The target was a PAS domain-containing protein from Algihabitans, with this sequence: MSGEVGMHAYEVVDELPEDCVREIARVEEVEDPLLAEVFVYWHNLAAGRPMPLAQEVDPLDLPRRALGYLFLVDVEPGRSGDLRFRVRLAGTHAVEQAGFDPTGRYGEEVPGSEPVAARFTQAVKRGRPYIAEVPLTWSNRNYKRYVALVCPLGGVEVTADENAAAGPAKVVRLLAVLHFR

The starting design was a 73-residue minibinder: FFDEVWDDFVEFGREQEQNDDPEELERAVREKLEELKEIVRNSDEPEEDKEEFIDLLDENVWFYLWWYRRIRR

Structure prediction before any mutation:
């Protein structure tokens, strides 16, 4: 979508719907410096594979300034083949900005998370990182906006179950970083 | 200076990868971080920079401990 109309820096951000969502293939497509550091980490960790394994992510190697804004989200099967998303970890600054700690909760337990779950589902299906600039719909502080980078993490480390997961690397976790405005 | 302090924390964290006791790990990490904060406090760096870096250290204590308790343990 090169040349998209109205993509100037002075546009009123607080009036944007949650329609600013785009897949990311290169670090040059990431304008936010904090998110760019995390994308570079993810990309380098993948080392030419479509995505890194979830177990390869190491908190000691992540960009130190990003750690307080990170989310780790597990991708689980739902009741009817749909996906469920469970927050495994929320960084301390992200909790402070959101006004509650969603750690341990499933997305459906958090009112207003439906657009987030839809975007997560797309990321799982595509197996690609994306950036979204959206309002904070899943908190009482819904006057806030954030920019999120969401990166998929694979689960092929389960080698003892080769027959059950014969396809390409399956997304089992999402690494997200949220830069609140 | 601050990069060196951070490298010391990272190196300490690497040493703790073999620590399988969550309570002992938490104690060791908290003790190390207090040591690093004292080093920062006693340095000649600007006070505003010290405060910013100490806040960053505190952020990583919680993230690191929560990572081990929730993801690896």

All structures and effects on binding were computed, and none was tested experimentally.

In round 1, D3->Q/R14->K/E52->L/Y64->Q was worth a look, because it greatly impaired predicted binding. The binder's D3 and E52 had formed salt bridges with target R64 and R65, its R14 had bridged to D58 and D61, and its Y64 had rested on L60. The variant had no reliable pose, so lost charge pairing was only a plausible cause.

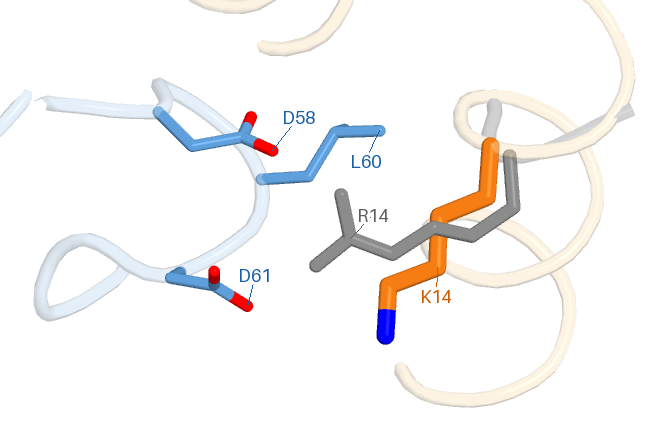
R14->K laid onto the earlier pose near target D58, L60 and D61, with the old side chain gray, the new one orange and target residues blue. These views use one predicted model apiece and draw its polar contacts as dashes; a bond that most other predictions lack is treated as absent in the text.

In round 2, the binder bearing W6->F/I71->Q was predicted to stick worse than the current lead, still the starting design. W6 had lain against target R64, and I71 against target L72 and R88. Both mutations reduced nonpolar surface, which may have mattered, but the new contacts were uncertain.

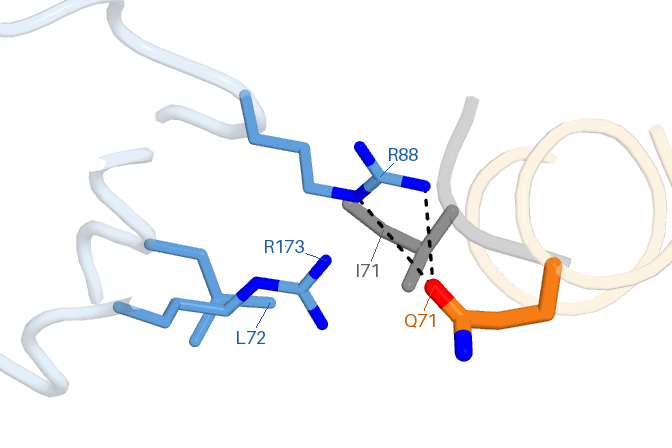
I71->Q beside target L72, R88 and R173.

For round 3, the computed effect of W6->F/E17->V/E52->S/Y64->Q on target engagement was a large reduction. Removing the binder's E17 should have eased repulsion from target D58. Any benefit was apparently outweighed by changes to the side chains facing target R64, R65 and L60, though no dependable structure emerged.

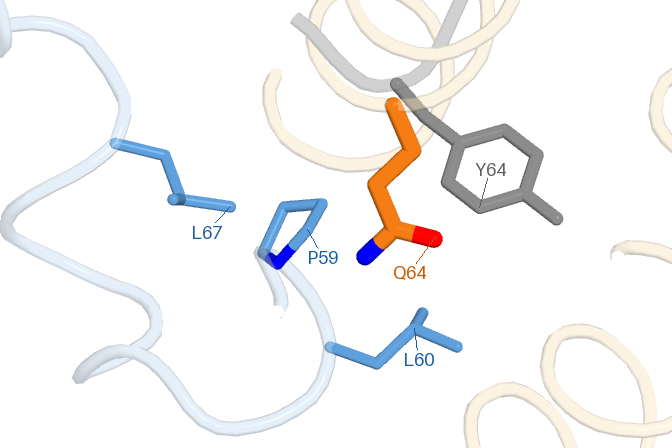
Y64->Q beside target P59, L60 and L67.

In round 4, the model said R14->A/N60->Q greatly weakened the interface, leaving the binder's placement unresolved. Alanine could not replace arginine's salt bridges to target D58 and D61, and the longer glutamine may have fitted poorly against target L67.

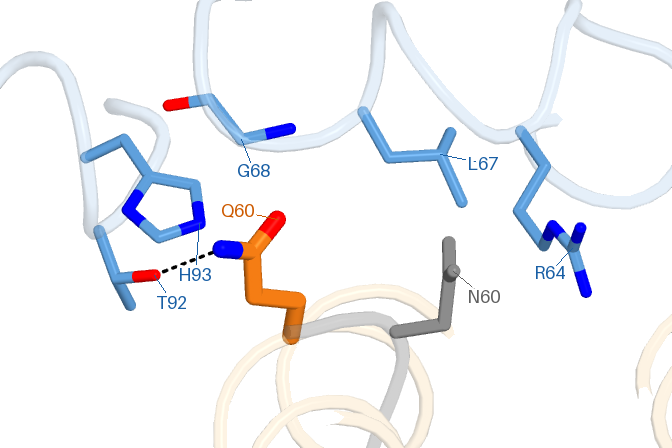
N60->Q near target R64, L67 and H93.

Round 5's W6->S/G13->S/F63->E/W67->L deserved a look, as it sharply impaired predicted binding. The binder's F63 and W67 had covered a hydrophobic target patch comprising V57, P59, L62, L67, L70, L72 and L89. No pose was trustworthy, but trading those rings for a charge and a smaller side chain probably suited that patch poorly.

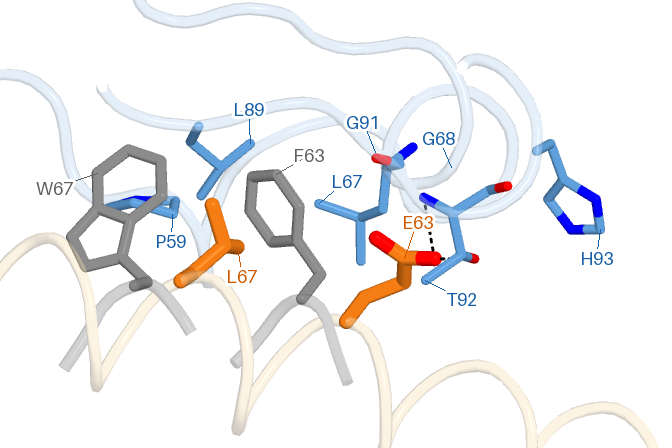
F63->E/W67->L near target P59, L67 and L89.

With W67->D/R70->T in round 6, the binder was expected to hold far less well than the current lead. It could not be placed reliably. Aspartate was presumably costly to bury where tryptophan had met target V57, P59 and L72, while threonine may have lacked arginine's reach to target T103.

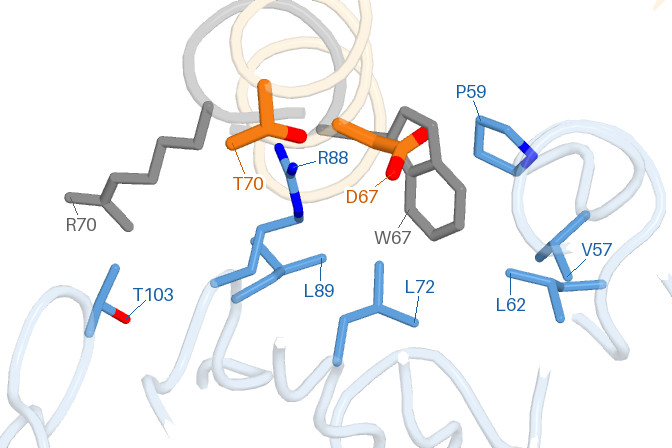
W67->D/R70->T near target V57, P59, L72, R88 and T103.

In round 7, F9->V/E52->A/F63->I/I71->Y left modeled engagement far below the current lead's. Alanine could not pair with target R65, and isoleucine offered less surface than the binder's F63 to the hydrophobic patch. Without a credible pose, neither explanation could be checked.

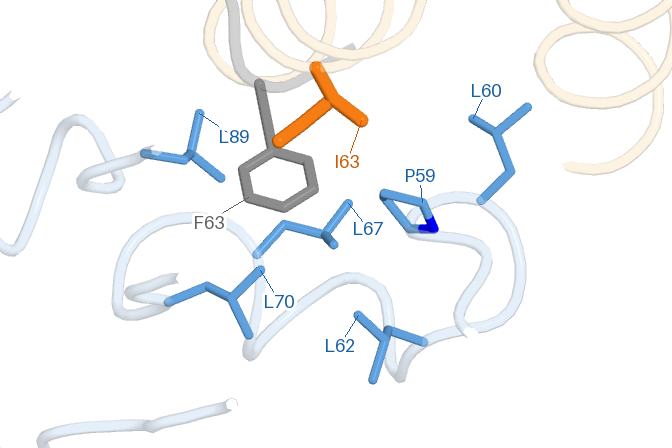
F63->I among target P59, L67, L70 and L89.

According to the model, round 8's W6->Y/E11->A/V40->I/E59->D strengthened the interface, and this became the current lead. The binder's E59 had hydrogen-bonded to target H93, whereas the shorter D59 bonded to both T92 and H93, possibly explaining the gain. Binder Y6 still lay against target R64, A11 and I40 made no steady contact, and W67 lost touch with target L62.

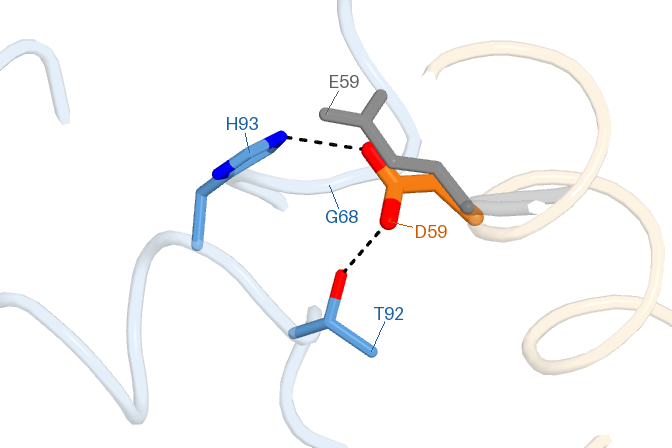
E59->D beside target G68, T92 and H93.

In round 9, Y6->F/N60->S merited attention because it impaired predicted binding. The binder's F6 still met target R64. However, its N60 had hydrogen-bonded to the R64 backbone and leaned on target L67, while serine only grazed L67, suggesting that it was too short.

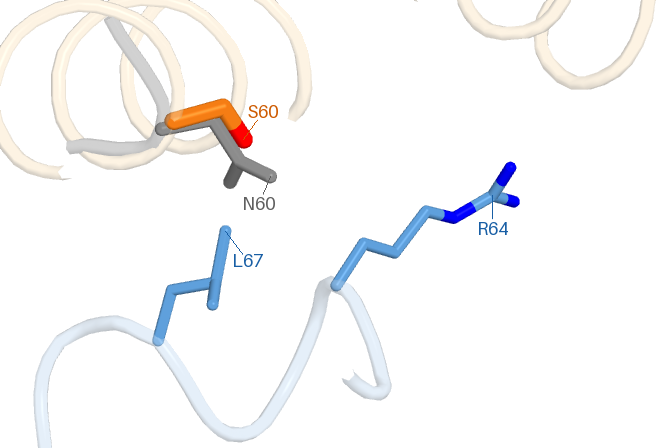
N60->S beside target R64 and L67.

Round 10's binder, bearing D3->I/V10->F/R14->I/N60->F, was predicted to stick far worse than the current lead. Its pose was uncertain, but these nonpolar side chains could supply neither the salt bridges to target R64, D58 and D61 nor the bond to R64's backbone.

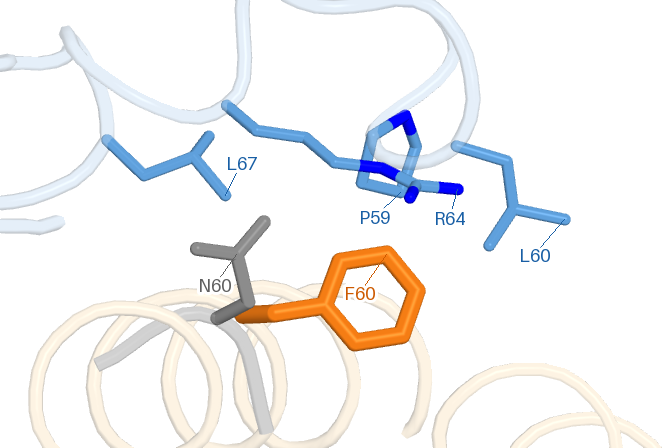
N60->F near target P59, L60, R64 and L67.

In round 11, the computed effect of F9->Y/R70->W was a large improvement in engagement, and both mutations were carried forward. The binder's F9 had only brushed target L60, but Y9 settled against it. W70 kept the backbone hydrogen bond to target R88 while giving up T103. Elsewhere, binder D59 gained contact with target G68, and binder W66 bonded to R88's backbone, so the benefit may have been spread across the interface.

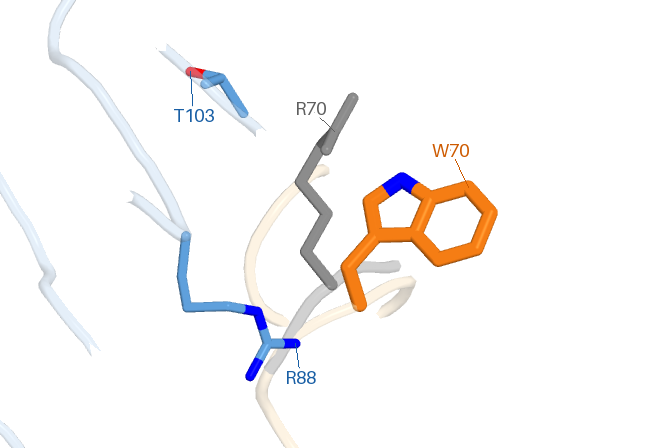
R70->W beside target R88 and T103.

For round 12, the model said Q16->A/W62->E/Y64->F/R73->Q strengthened the interface, making this the current lead. The binder's W62 had touched target L89, A90 and T92, whereas E62 kept only T92. F64 met target L60 as tyrosine had, suggesting the hydroxyl was dispensable, and binder positions 16 and 73 had no stable contacts. These contacts did not explain the gain.

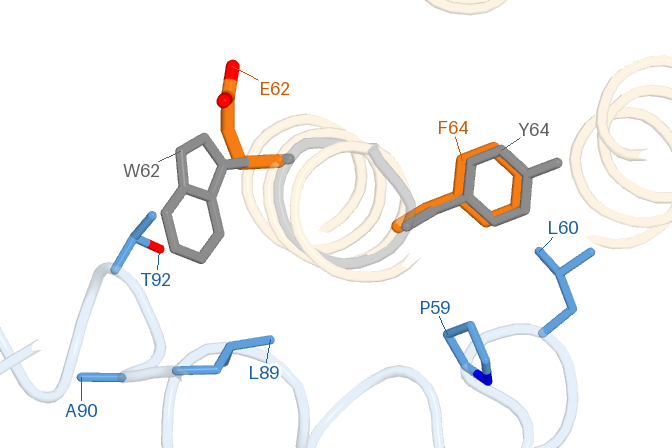
W62->E/Y64->F near target L60, L89, A90 and T92.

Round 13's L56->I/I71->K was worth examining because it left predicted binding about the same, and the current lead stayed. Binder I56 preserved contact with target R64 and R65. K71 gave up packing against target L72 and R88 and sat near the like-charged R173, and the hydrogen bonds to R88 disappeared. A salt bridge from binder E52 to R65, plus packing of binder W70 against R88 and R173, may have compensated.

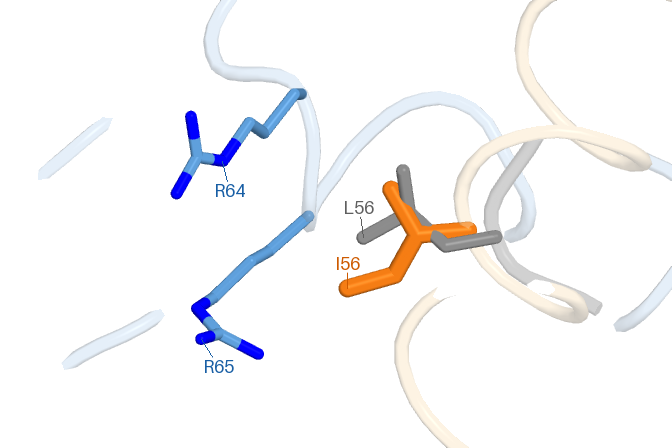
L56->I beside target R64 and R65.

In round 14, the binder carrying D3->P/E17->R/D55->Y/N60->S was expected to stick far worse than the current lead. R17 gained a salt bridge to target D58, and Y55 traded a hydrogen bond to target H93 for packing there and a bond to E96. But P3 and S60 lost the salt bridge and backbone bond to target R64, and neighboring binder residues lost contacts with R64, R65 and G68. Those losses probably dominated.

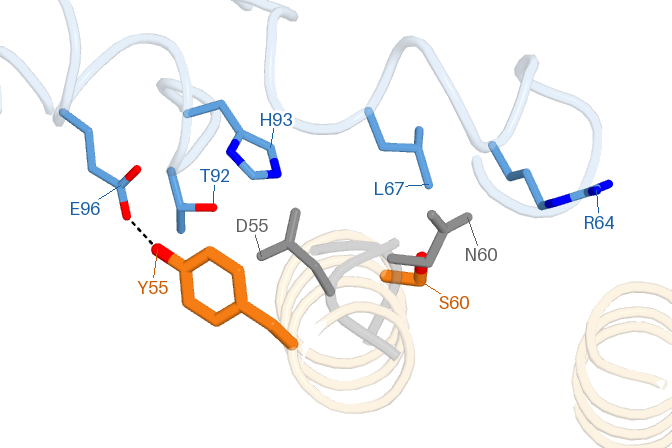
D55->Y/N60->S near target R64, L67, H93 and E96.

With Y6->F/D55->Q/F64->Q/I71->F in round 15, modeled engagement fell steeply. Binder Q55 lost the hydrogen bond to target H93, and F71 made no steady contact. F6 still met target R64, and Q64 touched target L60 and P59, even bonding to the latter's backbone. Burying that polar amide may have cost more than it returned.

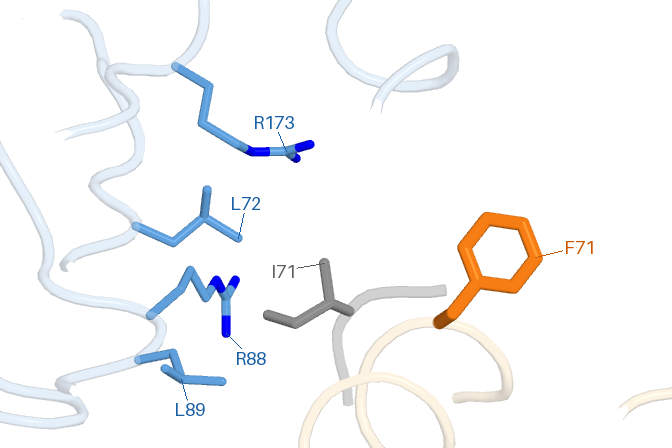
I71->F near target L72, R88, L89 and R173.

In round 16, the model indicated that Y6->D/R14->F/E17->I/F53->D severely weakened the interface, with no convincing pose. The binder lost two rings that had lain against target R64, along with the arginine that paired with target D58 and D61. Aspartates were apparently not enough to compensate, despite R64's opposite charge.

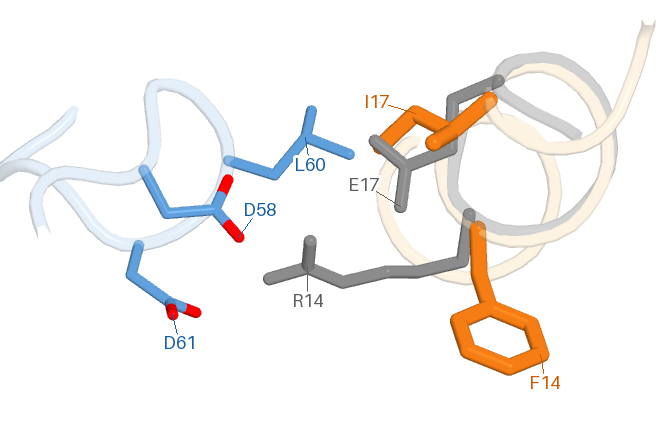
R14->F/E17->I laid onto the earlier pose near target D58, L60 and D61.

Round 17's F2->I/F53->W/F63->I/F64->L was worth a look, because it impaired predicted binding. Binder I63 kept target L67 and L89 but lost P59, L62 and L70, and W53 no longer met target R64. The hydrogen bonds to target R88 also vanished. Added packing from binder L64, W67 and W70 seemingly could not cover these losses.

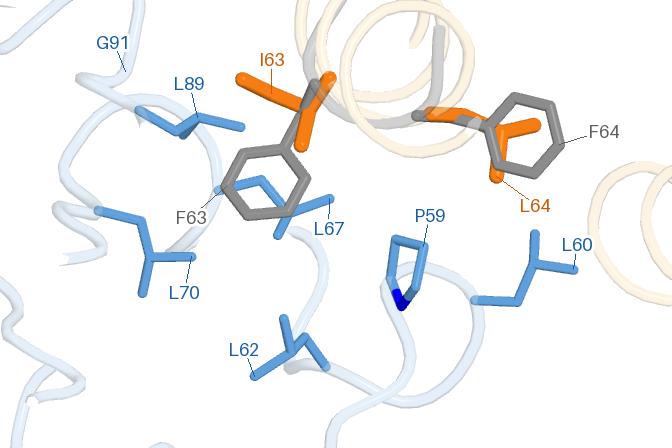
F63->I/F64->L among target P59, L60, L62, L67, L70 and L89.

The best design overall came from round 12. It combined W6->Y/F9->Y/E11->A/Q16->A/V40->I/E59->D/W62->E/Y64->F/R70->W/R73->Q and was predicted to bind far better than the start.

Its sequence was: FFDEVYDDYVAFGREAEQNDDPEELERAVREKLEELKEIIRNSDEPEEDKEEFIDLLDDNVEFFLWWYRWIRQ

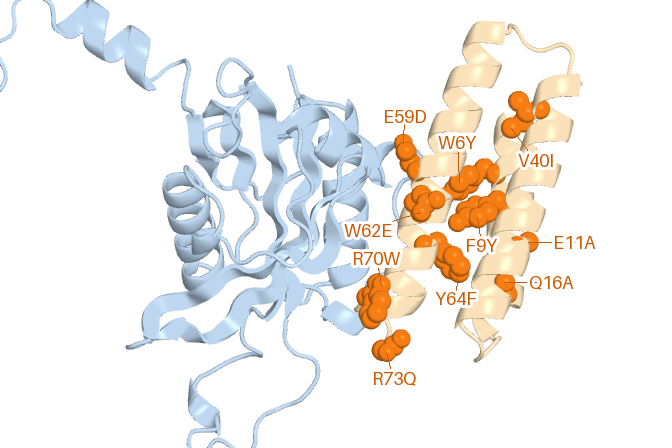
The final complex, with the target pale blue, the binder pale orange and side chains that differ from the start as orange spheres.

So what did this target want? No mutation was tried alone, so these lessons remained inferences. The predictions favored large aromatics on the binder's third helix: F63 and W67 on the hydrophobic patch around target P59, with W66 and W70 beside target R88. Around target R64, they favored the binder's acidic D3, packing from Y6, F53 and leucine or isoleucine at 56, and the backbone-binding amide of N60. They also favored binder R14 pairing with target D58 and D61, rings at 9 and 64 against target L60, and short acids at 55 and 59 near target H93.

The changes to avoid, by these predictions, were shrinking or charging binder positions 63 and 67, replacing R14 or N60, putting glutamine at 64, and stripping away the contacts around target R64.